Reading a nanobody interface with a winged helix-turn-helix domain

The starting design is a nanobody that sits against a winged helix-turn-helix domain-containing protein from Herbaspirillum, using framework residues as well as its three binding loops, CDR1 to CDR3. All structures and binding effects here come from computer prediction, and none has been measured. Residues are numbered sequentially along each chain, not by an antibody scheme.

Target: MSSRIDQLAEILRTTPGNSREDQRSRMMKAMQRTGHITTFEAMRFLDVYDPRPRIYELRGEGKPVKTVMRIEQTESGEHHRIGVYILEGK

Starting nanobody: QVQLQESGGGLVQAGGSLRLSCATSTHSLRNYLMAWFRQAPGKEREFVAVLIGGTGRTDYANSVKNRFTISRDNAKNTVYLQMNSLKPEDTAVYYCAAMNLAPLSVPSVLGFNWGQGTQVTVSS

Predicted structure:
Amino acid sequence: MSSRIDQLAEILRTTPGNSREDQRSRMMKAMQRTGHITTFEAMRFLDVYDPRPRIYELRGEGKPVKTVMRIEQTESGEHHRIGVYILEGK
Amino acid sequence: QVQLQESGGGLVQAGGSLRLSCATSTHSLRNYLMAWFRQAPGKEREFVAVLIGGTGRTDYANSVKNRFTISRDNAKNTVYLQMNSLKPEDTAVYYCAAMNLAPLSVPSVLGFNWGQGTQVTVSS
Repeated sequence: MSSRIDQLAEILRTTPGNSREDQRSRMMKAMQRTGHITTFEAMRFLDVYDPRPRIYELRGEGKPVKTVMRIEQTESGEHHRIGVYILEGK
Repeated sequence: QVQLQESGGGLVQAGGSLRLSCATSTHSLRNYLMAWFRQAPGKEREFVAVLIGGTGRTDYANSVKNRFTISRDNAKNTVYLQMNSLKPEDTAVYYCAAMNLAPLSVPSVLGFNWGQGTQVTVSS
């Protein structure tokens, strides 16, 4: 059984590249294979520099990406927003 | 790591109803994002419904809106999927999934724990 980090690393390893297309492809594979992806995970483990524009672009391509929730983390009273994204069935 | 066991699947005629249950090992469902996914033969697993434990908010895939309802019973640590107006295209293995939302330090990873699945077959 692969850990989630191992699953995300495999996606990065098998779908390399720095283009916006490469980044969108990695995010799509994560959602398809594991049920979801967060903005943090996309940045940290999928080498996606800014996930939010990538989500906007995917929706523009007709991909059924749904924002399920936003998770806010505070370090010293400040809020950080983390999006959780999934694919609706199409 | 929460343990999940689905039940309630079966064979039903189109237009019928079923209620799926997901028994969980947690005593604190409010700490979890609970979800139902389904997988038909030859297709990828697809989102069905979600219930966010802390807020009670729910959301649904467009294909099941107004027909399916996700709910919970905190006293029984159980999540339900009420499926009404079933169609042959709803035929799939249905999976309960749980994501622990308790505060985690960066670089924490949020993954679903999955149940074993329960088969739902809708005949025409």

On the target's strands, the nanobody's Leu33, Phe47, Val50, Ile52 and Leu101 cover a largely greasy surface that includes Val68, Met69 and Ile86, while nanobody Asp59 forms a salt bridge with target Lys66. CDR3 also reaches the helices. Its Val109 rests against target Arg4, Ile5 and Phe45, and the backbone of its Leu110 hydrogen bonds to target Arg4, His36 and Glu41. Each mutant is compared with the baseline, the best design so far. All mutations are in the nanobody.

The first mutant is L101R+V109Y+G111Q, and its predicted effect is strongly negative. In the baseline, Leu101 lies on target Met69, Val109 fills its site on the helices, and Gly111 grazes target Arg4 and His36. The mutant cannot be placed reliably, so its contacts are unknown. Three larger, more polar side chains may crowd CDR3, but none can be singled out.

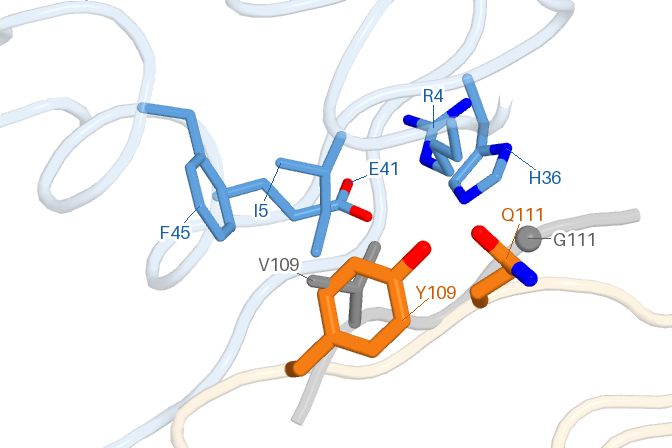
V109Y and G111Q near target Arg4, Ile5, His36, Glu41 and Phe45, with old side chains gray, new ones orange and target residues blue. Each close-up shows one of several predicted models, with close polar atoms joined by dashes; the description keeps to bonds found in a majority of the models.

V50I+L104Y+L110I comes out far behind in the prediction, with no dependable binding geometry. Baseline Val50 contacts target Val68, Leu104 skims target Gln73, and Leu110 rests on target Thr38. Isoleucine branches next to the backbone, which might disturb the hydrogen bonds made at 110, although the other mutations could equally be responsible.

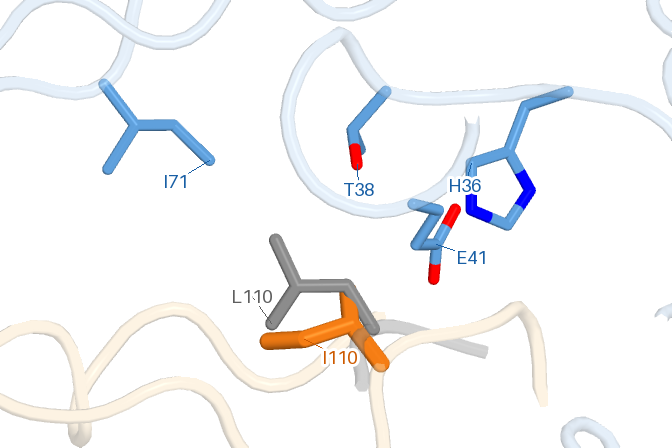
L110I, with the mutant laid onto the baseline pose, beside target His36, Thr38, Glu41 and Ile71.

I52L+L110M+F112D brings a large predicted gain. Leu52 in CDR2 keeps the contact with target Met69 and adds Ile71. Met110 retains backbone hydrogen bonds to target His36 and Glu41, loses the one to Arg4, and trades packing on Thr38 for His36 and Val84. Where Phe112 leaned on target His36, Asp112 lies against Arg4 and hydrogen bonds to its backbone. Flexible methionine plausibly fits its recess better, and an acid suits the neighborhood of an arginine, but the three mutations share the credit.

The whole nanobody also shifts. Its Phe37, Phe47 and Val50 pick up target His36, Val68 and Met69, respectively, while its Asp59, Met99 and Leu101 give up packing on target Lys66, His36 and Met69. This mutant becomes the baseline.

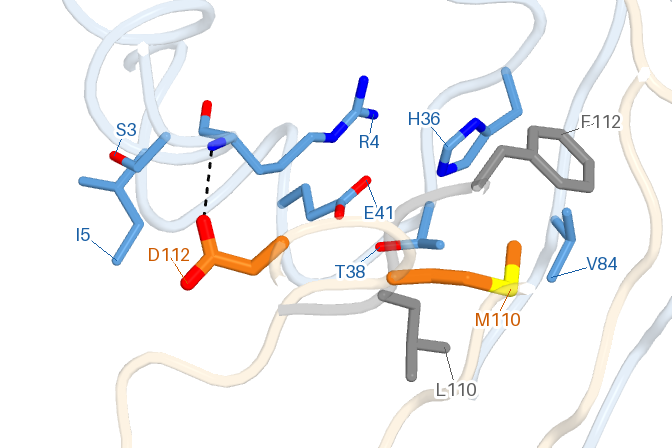
L110M and F112D among target Arg4, His36, Thr38, Glu41 and Val84.

N31R+G111T+D112Q is heavily disfavored by the calculation, which settles on no trustworthy pose. Baseline Asn31 in CDR1 has no persistent partner, and Gly111 only brushes target Arg4. Glutamine removes the negative charge at 112 beside that arginine, and threonine restricts the backbone freedom that glycine allows. Either could matter.

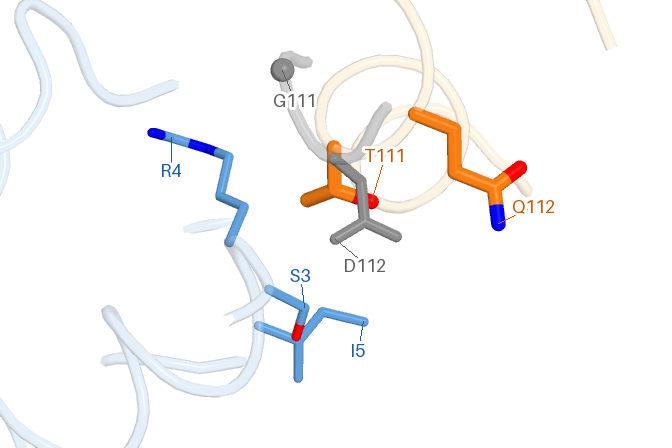
D112Q and G111T beside target Ser3, Arg4 and Ile5.

L101Q+V106N+P107L is expected to be a much weaker binder. In the shifted baseline, Leu101 rests on target His79 and bonds to it through its backbone, Val106 grazes target Phe40, and Pro107 meets target Phe45. The mutant's placement is uncertain. Losing two nonpolar side chains and a rigid proline may leave CDR3 poorly shaped for the site.

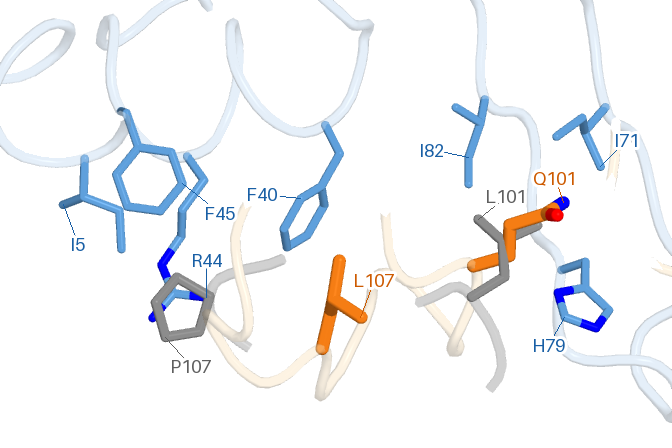
P107L and L101Q, with the mutant overlaid on the baseline pose, near target Phe40, Phe45, Ile71 and His79.

For R57F+A102H+V109D, the predicted loss is large and no convincing complex emerges. Baseline Arg57 in CDR2 lies along target Met69 and hydrogen bonds to the backbone of Arg70, a bond that a phenylalanine side chain cannot make. Ala102 has only a glancing contact with target His79. Val109 touches target Arg4, Ile5, Glu41 and Phe45, so aspartate would put a charge into a partly greasy site beside another acid.

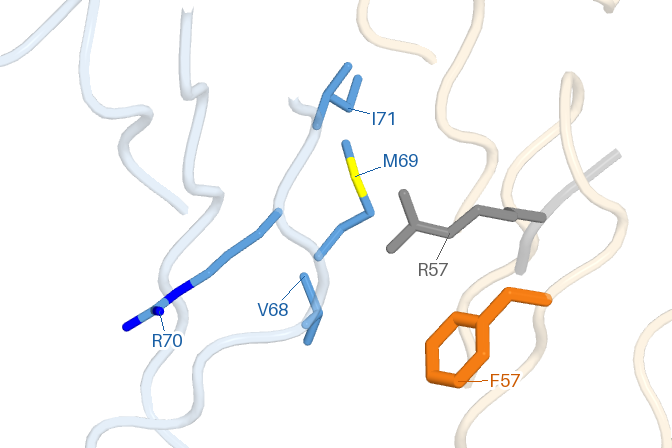
R57F next to target Val68, Met69, Arg70 and Ile71.

The prediction puts N31L+V106N+S108L far behind. Position 31 stays without a steady partner, and Asn106 loses valine's faint contact with target Phe40. Leu108 packs against Phe40, where serine merely skimmed it and Glu41, but the pose shifts and nanobody Asp112 no longer rests on target Arg4. A new hydrophobic contact need not improve the interface as a whole.

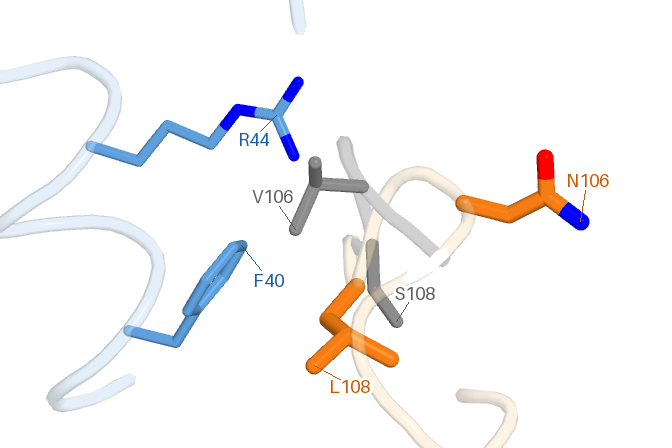
S108L and V106N near target Phe40 and Arg44.

With L52Y+V106M+V109N, the predicted effect is sharply negative, and the pose is unresolved. Tyrosine may be too bulky where baseline Leu52 meets target Met69 and Ile71, and asparagine is a polar substitute for Val109 against target Ile5 and Phase-neighboring nonpolar surfaces such as Phe45. Val106 had little contact to lose.

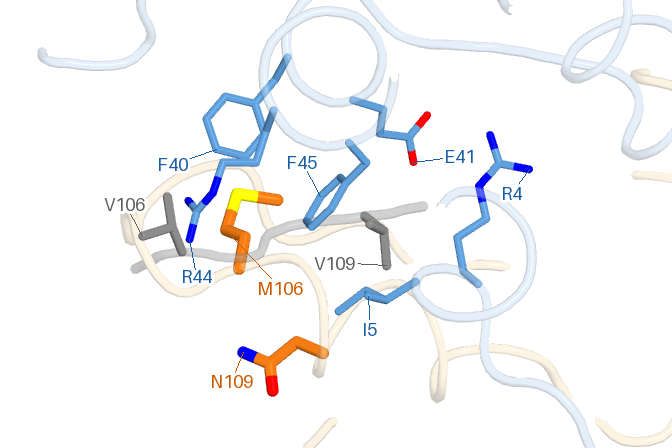
V109N and V106M, with the mutant superimposed on the baseline pose, near target Arg4, Ile5, Phe40, Glu41 and Phe45.

The calculation strongly disfavors D59G+L104I+S108P, and the nanobody adopts a different pose. Asp59 lay against target Val68, whereas Gly59 only skims target Leu87 and Gly89. Position 104 moves from the fringe of target Glu78 onto Arg70, and Pro108 loses serine's light contacts with target Phe40 and Glu41. Removing a CDR2 side chain while stiffening CDR3 may undermine the earlier arrangement.

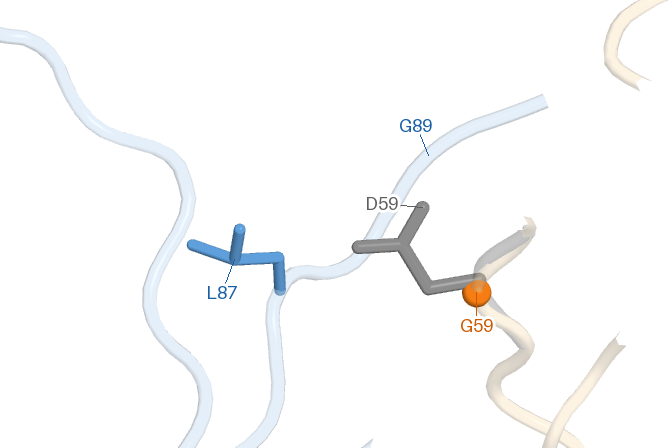
D59G, with the baseline nanobody laid onto the new pose, near target Leu87 and Gly89.

V50I+R57W+V109Q gives a large predicted loss and no credible pose. Isoleucine adds only one carbon to Val50, which contacts target Val68 and Met69. The other mutations are more drastic. Tryptophan is unlikely to reproduce the bond from Arg57 to the backbone of target Arg70, and glutamine brings a polar amide to the site beside target Ile5 and Phe45.

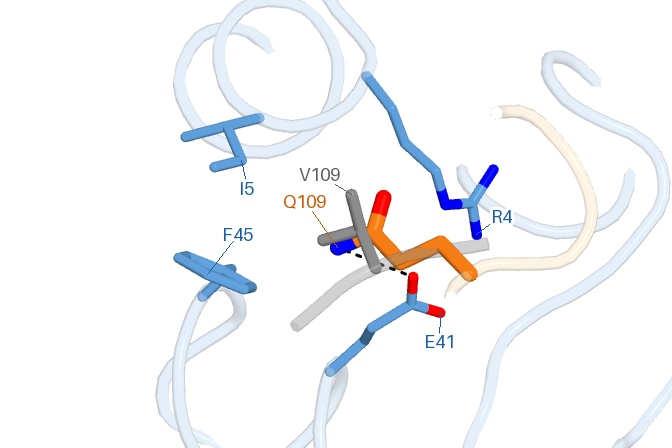
V109Q among target Arg4, Ile5, Glu41 and Phe45.

V50I+L104P+D112E comes out ahead in the prediction. Ile50 keeps target Val68 and Met69 and reaches Val84 as well, suggesting that the extra carbon fills spare room. Pro104 gives up a marginal contact with target Glu78. Glu112 preserves the negative charge but loses aspartate's hydrogen bond, only grazing target Ser3, Arg4 and Ile5, so that bond appears dispensable. In the framework, nanobody Glu44 gains a contact with target Arg33.

This mutant is the new baseline. V50I also appeared in two losing mutants, which shows how little a combined result says about any one mutation.

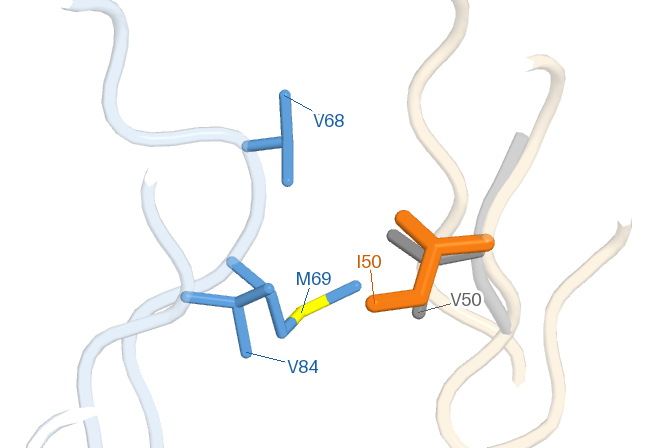
V50I against target Val68, Met69 and Val84.

L52F+P107Y+G111Q is expected to bind far more weakly, and its position on the target is doubtful. Phenylalanine is hydrophobic like Leu52, but its rigid ring may fit poorly on target Met69 and Ile71. Pro107 now has no steady contact and Gly111 hardly meets target Arg4, so any cost of replacing them may come through loop shape or crowding.

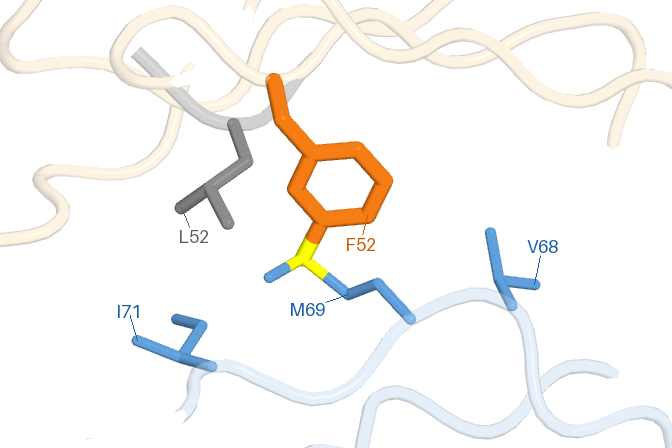
L52F beside target Val68, Met69 and Ile71.

L33Y+L101I+V109Y falls far behind in the prediction, again without a reliable pose. Baseline Leu33 covers target Met69, Leu101 now covers target Ile71, and Val109 contacts target Arg4, Glu41 and Phe45. Two tyrosines may be too much bulk for sites occupied by smaller aliphatic groups.

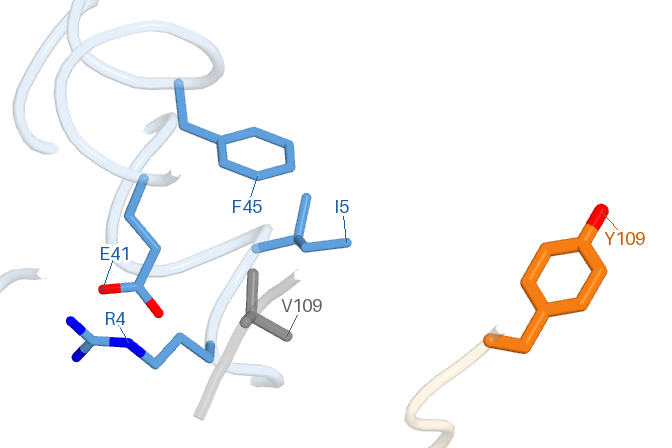
V109Y, with the mutant placed on the baseline pose, near target Arg4, Ile5, Glu41 and Phe45.

The predicted effect of I50V+L52N+M110F is markedly negative. Val50 no longer reaches target Val84, and Asn52 keeps target Met69 but loses Ile71. Phe110 still touches target His36, yet methionine's backbone hydrogen bonds to His36 and Glu41 are gone. Elsewhere, nanobody Arg57 loses its bond to target Arg70, and Val109 exchanges target Phe45 for Phe40. A new backbone bond from nanobody Ser108 to target Thr38 apparently cannot offset losses on both sides of the interface.

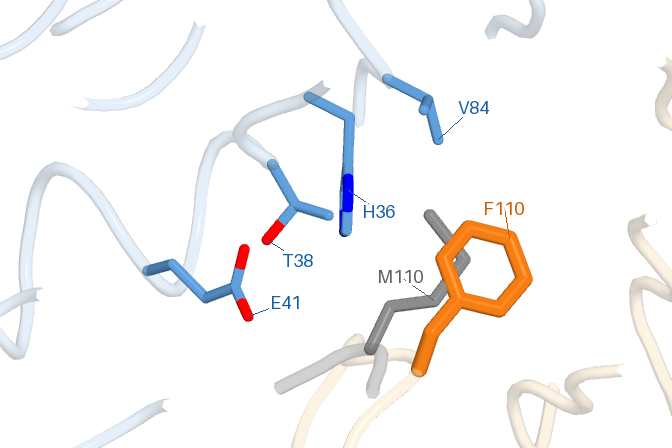
M110F among target His36, Thr38, Glu41 and Val84.

L52Q+D59E+M99D is greatly disfavored by the calculation, with no clear binding mode. Glutamine puts a polar group where Leu52 covers target Met69 and Ile71. Asp59 touches target Val68 and pairs with Lys66 in this baseline, and glutamate keeps the charge but changes its reach. Met99 lightly contacts target Thr38 and Ile82, where an acid might be costly to bury.

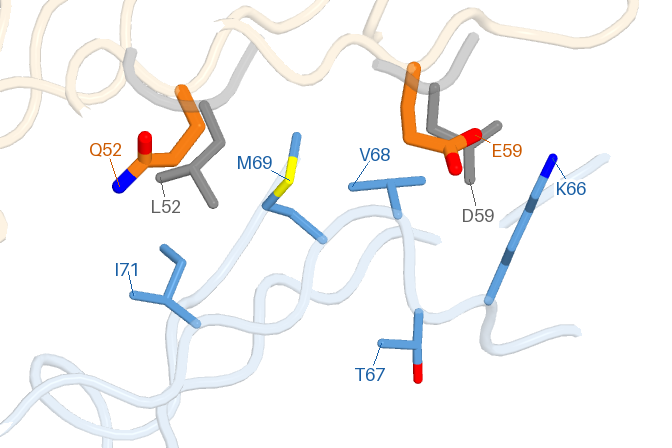
L52Q and D59E along target Lys66, Val68, Met69 and Ile71.

For L33A+P107S+M110S, the calculation predicts a steep loss and yields no firm pose. Alanine and serine shorten the side chains that cover target Met69 and His36, respectively, while replacing Pro107 loosens the loop. Serine at 110 could in principle keep the backbone hydrogen bonds, but side-chain packing may be needed to hold them in place.

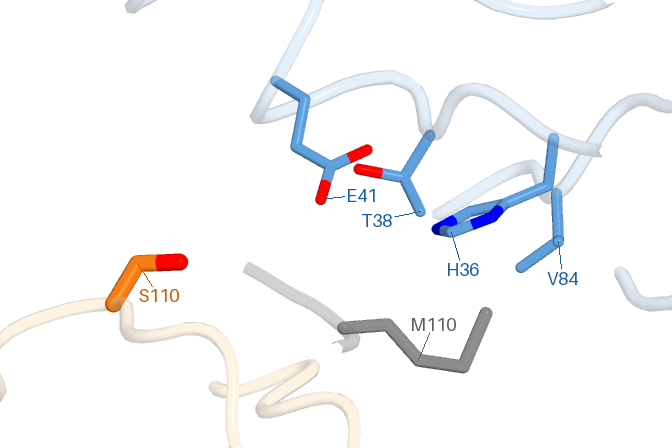
M110S, with the mutant overlaid on the baseline pose, beside target His36, Thr38, Glu41 and Val84.

The best design overall carries V50I+I52L+L104P+L110M+F112E relative to the start. It is predicted to be a far stronger binder, and its interface is modelled with confidence.

Final nanobody: QVQLQESGGGLVQAGGSLRLSCATSTHSLRNYLMAWFRQAPGKEREFVAILLGGTGRTDYANSVKNRFTISRDNAKNTVYLQMNSLKPEDTAVYYCAAMNLAPPSVPSVMGENWGQGTQVTVSS

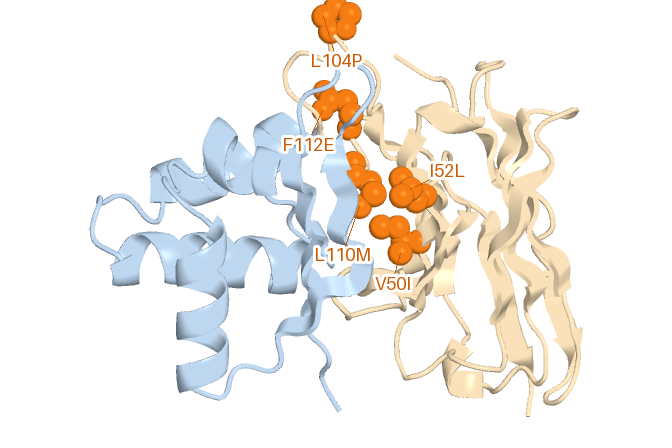
The whole final complex, with the target pale blue, the nanobody pale orange and side chains that differ from the start as orange spheres.

On the target's strands, the predictions favor medium-sized aliphatic side chains. Nanobody Leu33, Ile50, Leu52 and Leu101 together cover target Val68, Met69, Ile71 and Val84, and framework Phe37 and Phe47 extend the packing to target His36 and Ile86. Polar contacts border this patch, with nanobody Arg57 bonding to the backbone of target Arg70, Asp59 pairing with Lys66, and Asn62 bonding to Glu88.

In CDR3, they favor a compact valine at 109 against target Arg4, Glu41 and Phe45, a flexible methionine at 110 with its backbone bonded to target His36 and Glu41, and an acid at 112 near target Arg4. The changes to avoid appear to be aromatic or polar residues at 52 and 109, aromatic replacements for Arg57, and loss of Pro107 or Gly111. Because every mutant combines several mutations, these are patterns in the predictions, and no single position's contribution is isolated.